The starting design is an antibody Fv modelled against an immunoglobulin-like domain-containing protein from Clostridium. It sits on a mostly loop-built patch near the C-terminal end of the target sequence.

Target sequence: MSNVPEKEAPVISGVKDVNLNINDKFNPLDGVSASDKTDGDLTSKIKVTGTVDTSKAGTYKLTYEVSNSKGVKTTKTCTVTVGTPAQNDTYDPSKVYNGGDKVVYNGKQYLCKWWVQGQAPGTTDAWQAL

Starting design: VH: DVQLQESGPSLVKPSQTLSLTCSVTGDSISSGSWSWIRKFPGNRLEYMGFVNPGGRAFYNPSLKSRISITRDTSKNQYYLDLNSVTTEDTATYYCANNGLDYWGQGTLVTVSA VL: DIVLTQSPATLSVTPGNSVSLSCRASQSLFDVLHWYQQKSHESPRLLIKYASTLVSGIPSRFSGSGSGTDFTLSINSVETEDFGMYFCQQGLKFPLTFGGGTKLEIK

Modelled complex:
């Protein structure tokens, strides 16, 4: 192993955790860039591993990596969450609910048919018992 | 029958706060939710937000840093404050009930230097 | 936000003829789409709720149809008091949104 001067690593910017709805459009490289003091802009060299199926609820992991011309590698990871309906949250009277939302209220599940605020399941036609 | 009427200045300078009052007759404002909507030149309508029976307000995210909707149940009135206005805030402002089936007559507010 | 696209922007008609106005949504609304009329210097008036339910007091020459993303307002035998602006509005998701409107004018 040779003693070489300190090597500078490329910098990956813009990698963050993402929350998506079912079937949202998603491009993992949107807002992501890479730079290196020696090689300059490396954005086109970023490799992304992992896949996100936006049609399927779940959590997905993406790994971003880029190497400079000296072989120094930088890696960043993020989590992409698709969908929220797998858990039916307890009804919260402080929230705005939209058509398609589901809640648990008094031990029963309800579907929201159109937007509503402050009217509990069972008191308005906006909620459909499931 | 519910009636709503907007009041306030018709001219506001840029960077100031636009403040409007909606007076409601025929129903108590504490028993329902009450909205503000605006119509821009060129006929684009924008839903701005509402205040609920408990006095809590909910805003269109496009406006949430600039908008405040409040009420005074003793006067049966609710209010719109829109901060830091620009000429792009020139519009006819309407108050309405939550179902948007009862509207005020609208008031034109011009933002001009 | 849900985008509503109305067409045509302007519709010229001779009284007595029938017209249809289109509203298209950027995502399914199911039937949670409402229609308003606004005449000059008046506030909006609700005509049709939930795509096809005629509001009490609105003339029967007005009707609505459609579901999902494509909706139509029909006026059978247009009368002179029908000229003005027509807007669709979605009630499925907050914030509520409106279409850009169709101007109905005399030919």
């Amino acid at each position: 192993m040779s003693n070489v001067p300190e090597k500078e690593a490329p910098v990956i910017s813009g990698v963050k955790d993402v929350n998506l709805n079912i079937n949202d459009k998603f491009n993992p490289l949107d807002g992501v860039s890479a730079s290196d003091k020696t090689d300059g802009d490396l954005t086109s060299k970023i490799k992304v591993t992992g896949t996100v199926d936006t049609s399927k609820a779940g959590t997905y992991k993406l790994t971003y990596e880029v190497s400079n011309s000296k072989g120094v590698k930088t890696t960043k990871t993020c989590t992409v969450t698709v969908g929220t309906p797998a858990q039916n949250d307890t009804y919260d009277p402080s929230k705005v609910y939209n058509g398609g939302d589901k809640v648990v209220y008094n031990g029963k599940q309800y579907l929201c048919k159109w937007w509503v605020q402050g009217q509990a399941p069972g008191t308005t036609d906006a909620w459909q018992a499931l | 029958d519910v009636q709503l009427q907007e009041s306030g200045p018709s001219l506001v300078k840029p960077s100031q706060t636009l403040s409007l009052t909606c007076s409601v007759t025929g129903d108590s404002i504490s028993s329902g939710s009450w909205s503000w909507i605006r119509k821009f030149p060129g006929n684009r309508l924008e839903y701005m937000g509402f205040v609920n029976p408990g006095g809590r307000a909910f805003y269109n995210p496009s406006l949430k840093s600039r908008i405040s909707i409040t009420r005074d149940t003793s006067k049966n009135q609710y209010y719109l404050d829109l901060n830091s206005v620009t000429t792009e805030d020139t519009a006819t402002y309407y108050c309405a009930n939550n179902g948007l089936d009862y509207w005020g007559q609208g008031t034109l507010v011009t933002v001009s230097a | 936000d849900i985008v509503l696209t109305q067409s045509p922007a302007t519709l010229s008609v001779t009284p007595g003829n029938s017209v249809s106005l289109s509203c298209r949504a950027s995502q399914s609304l199911f039937d949670v789409l409402h229609w308003y009329q606004q005449k000059s210097h008046e506030s909006p008036r609700l005509l049709i709720k939930y795509a096809s339910t005629l509001v009490s007091g609105i003339p029967s020459r007005f009707s609505g149809s459609g579901s999902g993303t494509d909706f139509t307002l029909s006026i059978n035998s247009v009368e002179t008091e029908d000229f003005g602006m027509y807007f669709c509005q979605q009630g499925l998701k907050f914030p509520l949104t409106f279409g850009g409107g169709t101007k109905l004018e005399i030919k």

Numbering runs sequentially along each chain, and residues marked VH or VL belong to the binder. All structures and binding outcomes here come from computation, and none has been measured.

Target W115 lies in the middle of the site, surrounded by VH F50, VH N98, VL F94 and VL L96, and hydrogen-bonded backbone to backbone with VL G91 and VL L92. VL V32 and VL Y50 rest against target W114. CDR-L3 also reaches target V96, N98 and G99, while CDR-H2 meets target S94, V96 and Q117. Each mutant is built from, and compared with, the reference, meaning the best design so far.

Sort VL L92->P into one of three bins: stronger binder, weaker binder, or no change.

Result: A much weaker binder, by prediction. In the reference, this CDR-L3 leucine lies against target G99 and forms backbone hydrogen bonds with target G99 and W115. The mutant cannot be placed with confidence. Proline has no backbone NH and restricts the shape of a loop, so it probably disrupts that pairing.

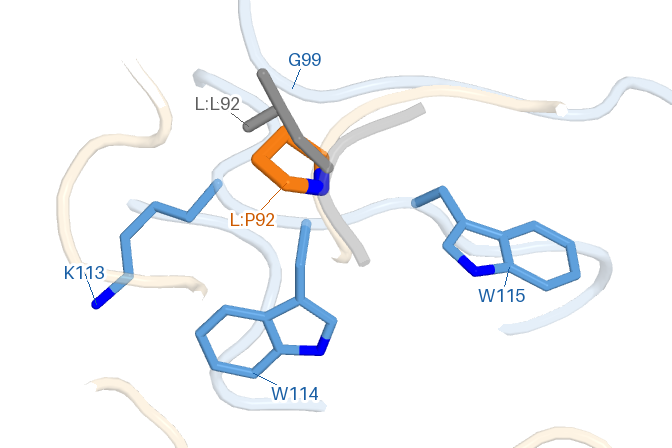
VL L92->P beside target G99, K113, W114 and W115, with the old side chain gray, the new one orange and the target's residues blue. The close-ups each come from a single predicted structure, whose polar contacts are dashed; some don't hold up in repeat predictions, and the text doesn't count them.

Does VH N52->D/VH R56->I strengthen binding to the target?

Result: No, predicted binding gets far weaker. In CDR-H2, VH N52 hydrogen-bonds to target Q117 and VH R56 leans on target S94. No dependable pose emerges for the mutant. Aspartate gives up the amide's hydrogen-bond donor, and isoleucine replaces a long, charged side chain with a branched, nonpolar one. Either or both could be responsible.

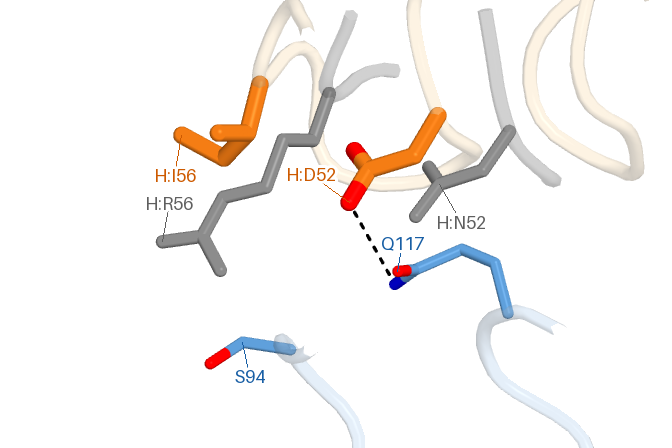
VH N52->D/VH R56->I with target S94 and Q117.

Rate VH F58->L as a modification to binding.

Result: Very harmful, the model predicts. The CDR-H2 phenylalanine covers target V96 and Q117, and with leucine the binder's position becomes uncertain. Since leucine is also hydrophobic, the size or flat face of the ring is probably what matters.

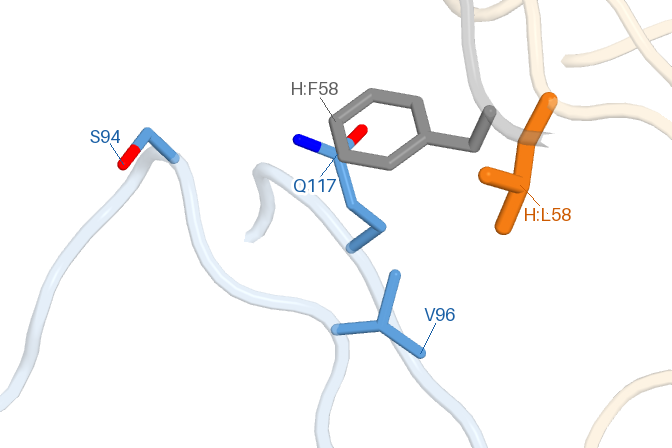
VH F58->L near target S94, V96 and Q117.

Does VL L96->F do anything to binding at all?

Result: Yes, it is predicted to weaken it greatly. This CDR-L3 leucine sits against target W115, and the mutant has no reliable placement. A rigid ring may be too bulky for the space beside the tryptophan.

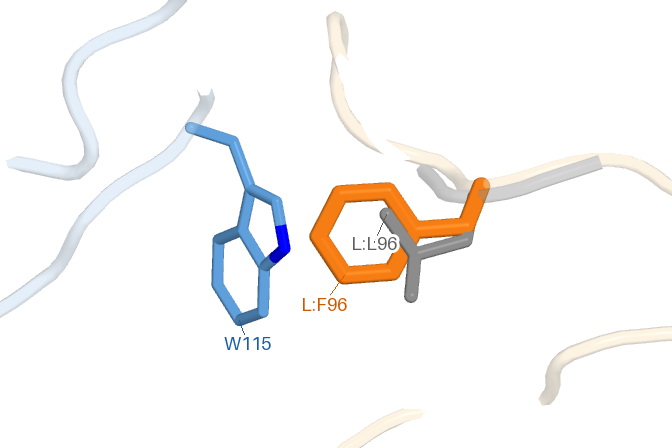
VL L96->F next to target W115, with the mutant laid onto the earlier design's pose.

True or false: the VL K93->T mutant would outperform the reference in binding the target.

Result: False, it is expected to underperform badly. VL K93 lies along target N98, and the model finds no convincing arrangement once it is replaced. Short, branched threonine may lack the reach or may alter the CDR-L3 backbone, though that modest contact does not clearly account for so large a loss.

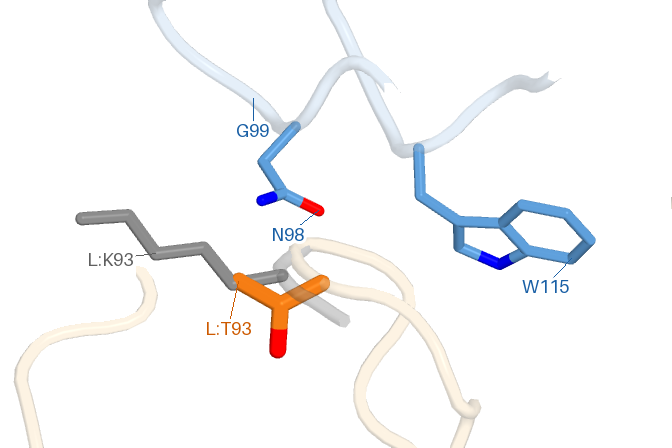
VL K93->T with target N98, G99 and W115.

Is VL G91->N a stronger binder, a weaker binder, or no change?

Result: A stronger binder, as computed. Glycine offers target W115 only a backbone hydrogen bond. Asparagine keeps it and adds a side-chain hydrogen bond to the same residue, which suggests there is room for a small polar group here. The mutant becomes the reference.

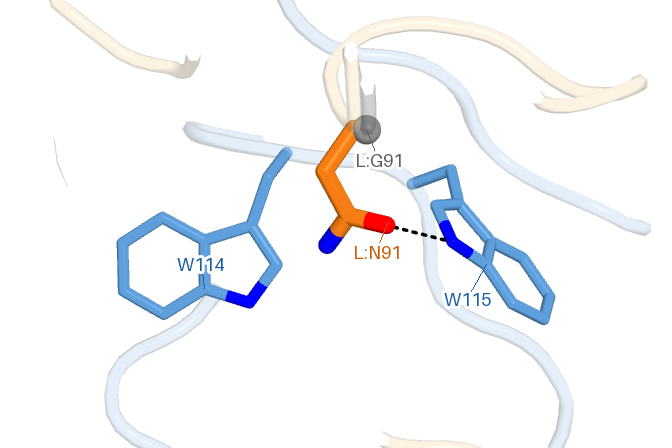
VL G91->N beside target W114 and W115.

Does VL Y50->F strengthen binding?

Result: Yes, it strengthens predicted binding. Both rings rest on target W114 from CDR-L2, so the contacts do not explain the gain. The tyrosine hydroxyl has no hydrogen bond to the target, and removing it may spare the cost of shedding its water. VL F50 is carried forward alongside VL N91.

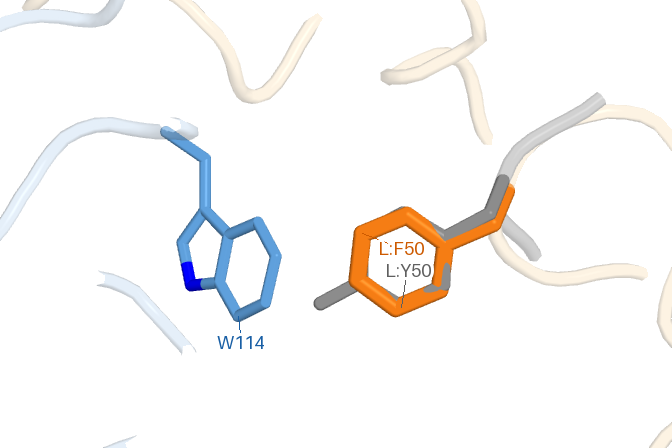
VL Y50->F against target W114.

How does VL F50->L rate as a modification?

Result: Neutral, according to the prediction. Leucine meets target W114 just as phenylalanine does, so a nonpolar surface seems sufficient here, aromatic or not. The reference keeps VL F50.

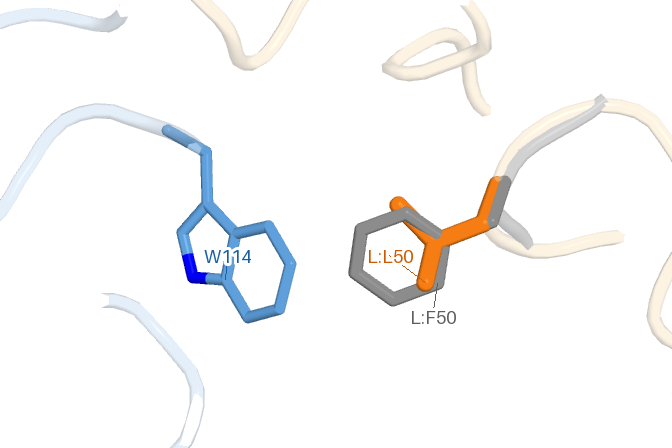
VL F50->L against target W114.

Does VH F50->L do anything to binding?

Result: Yes, it sharply weakens modelled binding. Leucine still touches target W115 and Q117, as the CDR-H2 phenylalanine does, and VH S33 even gains a hydrogen bond to target Q117. The contacts alone do not explain the drop, but the smaller side chain may fill this central space less well. The substitution tolerated in VL is costly in VH.

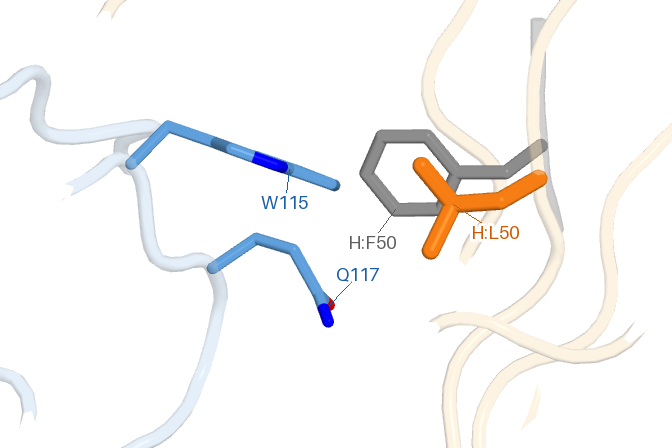
VH F50->L with target W115 and Q117.

True or false: VL L92->Y/VL L96->D would outperform the reference.

Result: True, it is predicted to outperform it by a wide margin. VL Y92 retains the backbone bonds to target G99 and W115 and the contact with G99. It also reaches target K113 and hydrogen-bonds to the backbone of target G100. VL D96 trades leucine's nonpolar contact with target W115 for a hydrogen bond, while VL N91 loses its side-chain bond to that residue.

Tyrosine plausibly extends the interface, and aspartate may take over as the partner of the tryptophan's ring NH. Neither edit is tested alone, so the credit belongs to the pair. Both enter the reference.

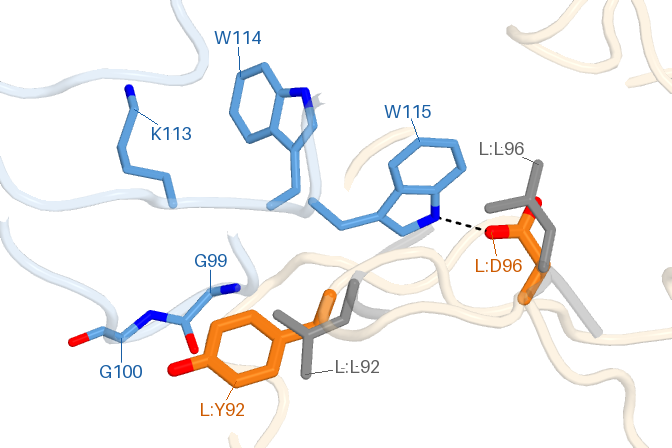
VL L92->Y/VL L96->D among target G99, G100, K113, W114 and W115.

Which bin suits VH N98->D: stronger binder, weaker binder, or no change?

Result: Essentially no change in predicted binding. The CDR-H3 asparagine touches target W115, whereas aspartate makes no lasting contact with the target. That contact therefore appears to contribute little. The reference retains VH N98.

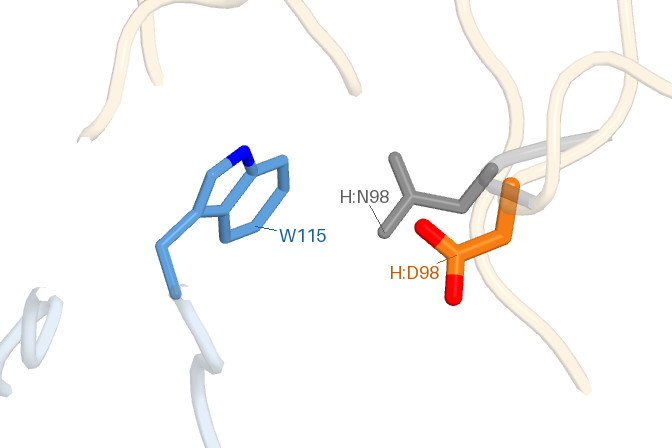
VH N98->D near target W115.

Does VH F50->L/VH N98->S strengthen binding?

Result: No, computed binding gets much weaker. VH L50 still meets target W115 but no longer reaches Q117, and VH S98 gives up steady contact with W115. Leucine is the likelier cause, since it was costly alone in an earlier reference and aspartate lost the VH N98 contact without harm. A contribution from serine cannot be excluded.

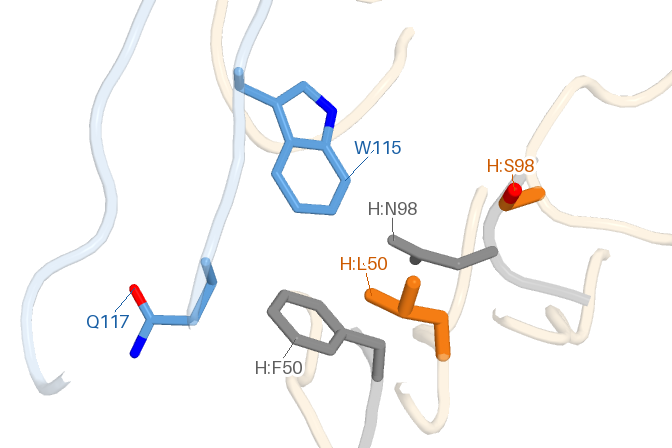
VH F50->L/VH N98->S with target W115 and Q117.

Rate VH N52->H as a change to the binder.

Result: Strongly harmful, in the model's estimate. Histidine preserves the hydrogen bond to target Q117 and also presses against it, so no lost contact explains the outcome. The larger ring may fit awkwardly. Both mutants that replace VH N52 fare poorly, which hints that this spot suits a compact, neutral amide.

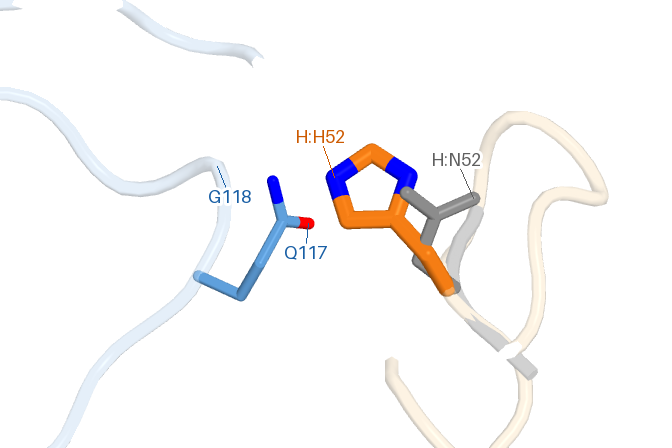
VH N52->H beside target Q117 and G118.

Does VH F50->W/VL F50->N have any effect on binding?

Result: Yes, a large weakening is predicted. VH W50 keeps phenylalanine's contacts with target W115 and Q117, but VL N50 no longer holds against target W114. Losing that nonpolar cover is a plausible cause, as is crowding by the bigger VH ring. This mutant cannot separate the two.

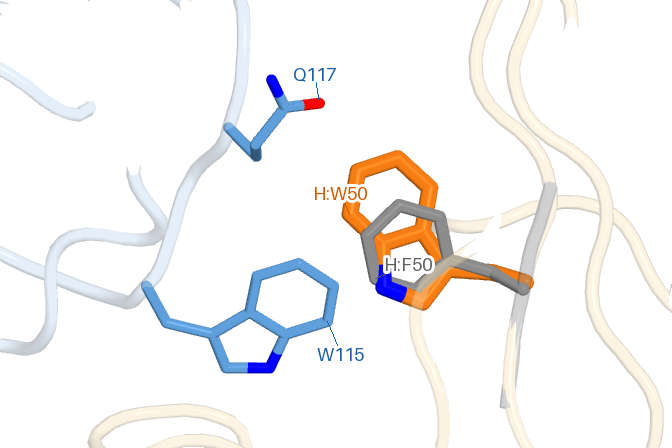
The VH F50->W edit with target W115 and Q117.

True or false: VL V32->I would bind the target better than the reference.

Result: False, the two are expected roughly to tie. Either side chain rests on target W114 from CDR-L1, and the extra carbon finds no new partner. The reference stays with valine.

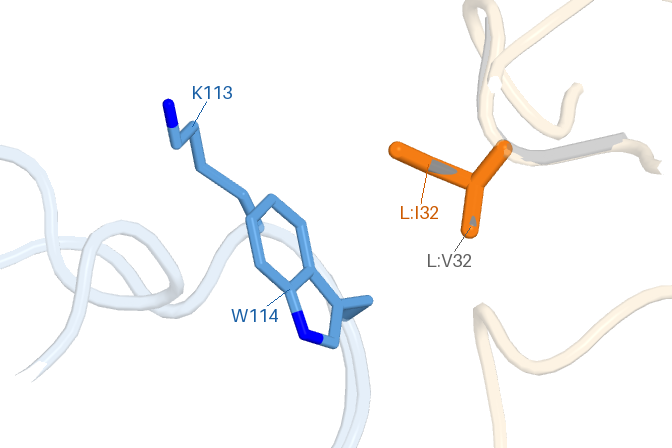
VL V32->I near target K113 and W114.

Sort VL N91->W/VL D96->M as a stronger binder, a weaker binder, or no change.

Result: A far weaker binder, by computation. The binder adopts a different pose, in which VL W91 lies against target W114 and the backbone bond from this position to target W115 is gone. VL M96 has no steady contact in place of aspartate's hydrogen bond to W115. Two larger side chains probably cannot fit the original arrangement, though their separate effects are unknown.

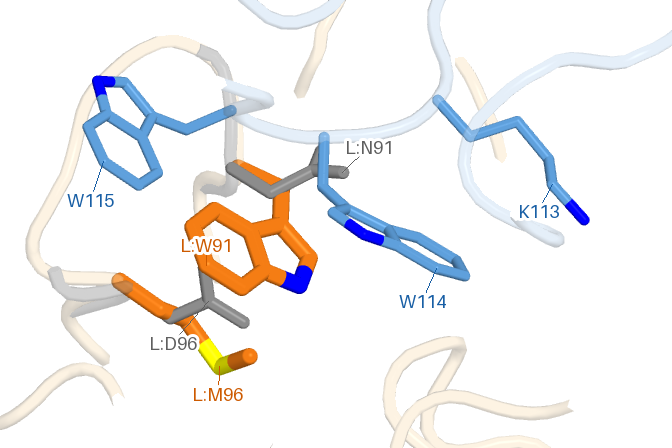
VL N91->W/VL D96->M with target K113, W114 and W115, with the old binder laid onto the new pose.

Does VH F58->H/VL Y92->L strengthen binding?

Result: No, predicted binding gets weaker. VH H58 still covers target V96 and Q117. VL L92 keeps its backbone bonds and its contact with target G99, but loses tyrosine's reach to target K113 and G100. VH R56 also loses the hydrogen bond it makes to the backbone of target S94 in the reference. The outcome fits a useful role for the tyrosine, although the more polar ring at VH 58 may share the blame.

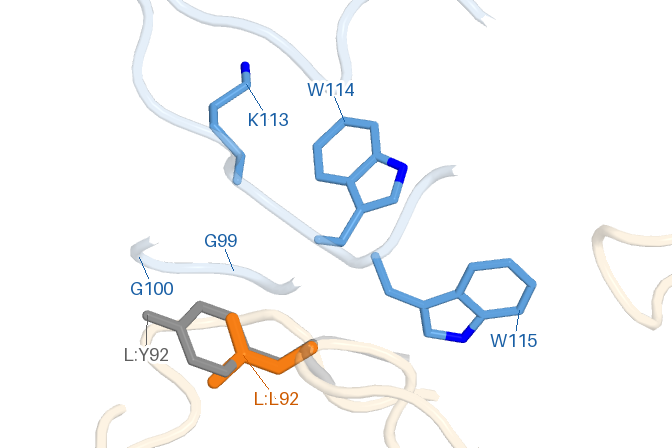
The VL Y92->L edit among target G99, G100, K113, W114 and W115.

The best design overall carries VL Y50->F/VL G91->N/VL L92->Y/VL L96->D, with VH unchanged. It is predicted to bind far better than the starting design, and its interface is modelled with confidence.

Final design: VH: DVQLQESGPSLVKPSQTLSLTCSVTGDSISSGSWSWIRKFPGNRLEYMGFVNPGGRAFYNPSLKSRISITRDTSKNQYYLDLNSVTTEDTATYYCANNGLDYWGQGTLVTVSA VL: DIVLTQSPATLSVTPGNSVSLSCRASQSLFDVLHWYQQKSHESPRLLIKFASTLVSGIPSRFSGSGSGTDFTLSINSVETEDFGMYFCQQNYKFPDTFGGGTKLEIK

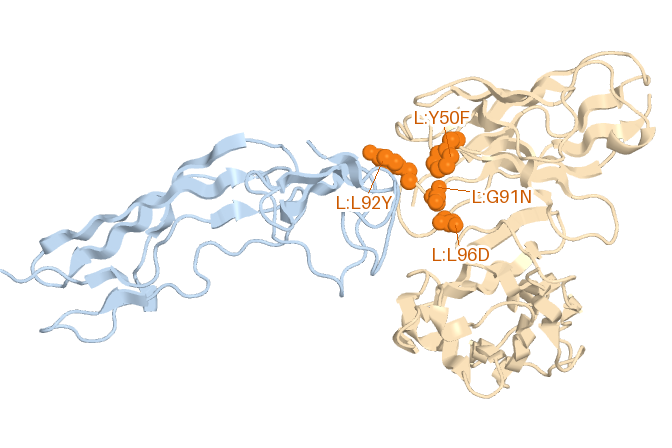
The whole final complex, with the target pale blue, the binder pale orange and the side chains that differ from the start as orange spheres.

The predictions favor a binder that encloses target W115 with both rings and hydrogen bonds. VH F50 and VL F94, the latter never varied, supply the rings. The backbones of VL 91 and VL 92 pair with the tryptophan, with a compact asparagine favored at VL 91. The largest gain comes from combining VL D96, which hydrogen-bonds to target W115, with VL Y92, which extends to target G100 and K113.

Target W114 appears less selective, accepting phenylalanine or leucine at VL 50 and valine or isoleucine at VL 32. Around target V96 and Q117, the models prefer phenylalanine at VH 58 and asparagine at VH 52. They also support keeping VH R56 by target S94 and VL K93 by target N98, while VH 98 tolerates aspartate.

The predictions argue against proline at VL 92, threonine at VL 93, histidine at VH 52, leucine in place of the VH 50 or VH 58 ring, and added bulk in the space that VL 91 and VL 96 share beside target W115.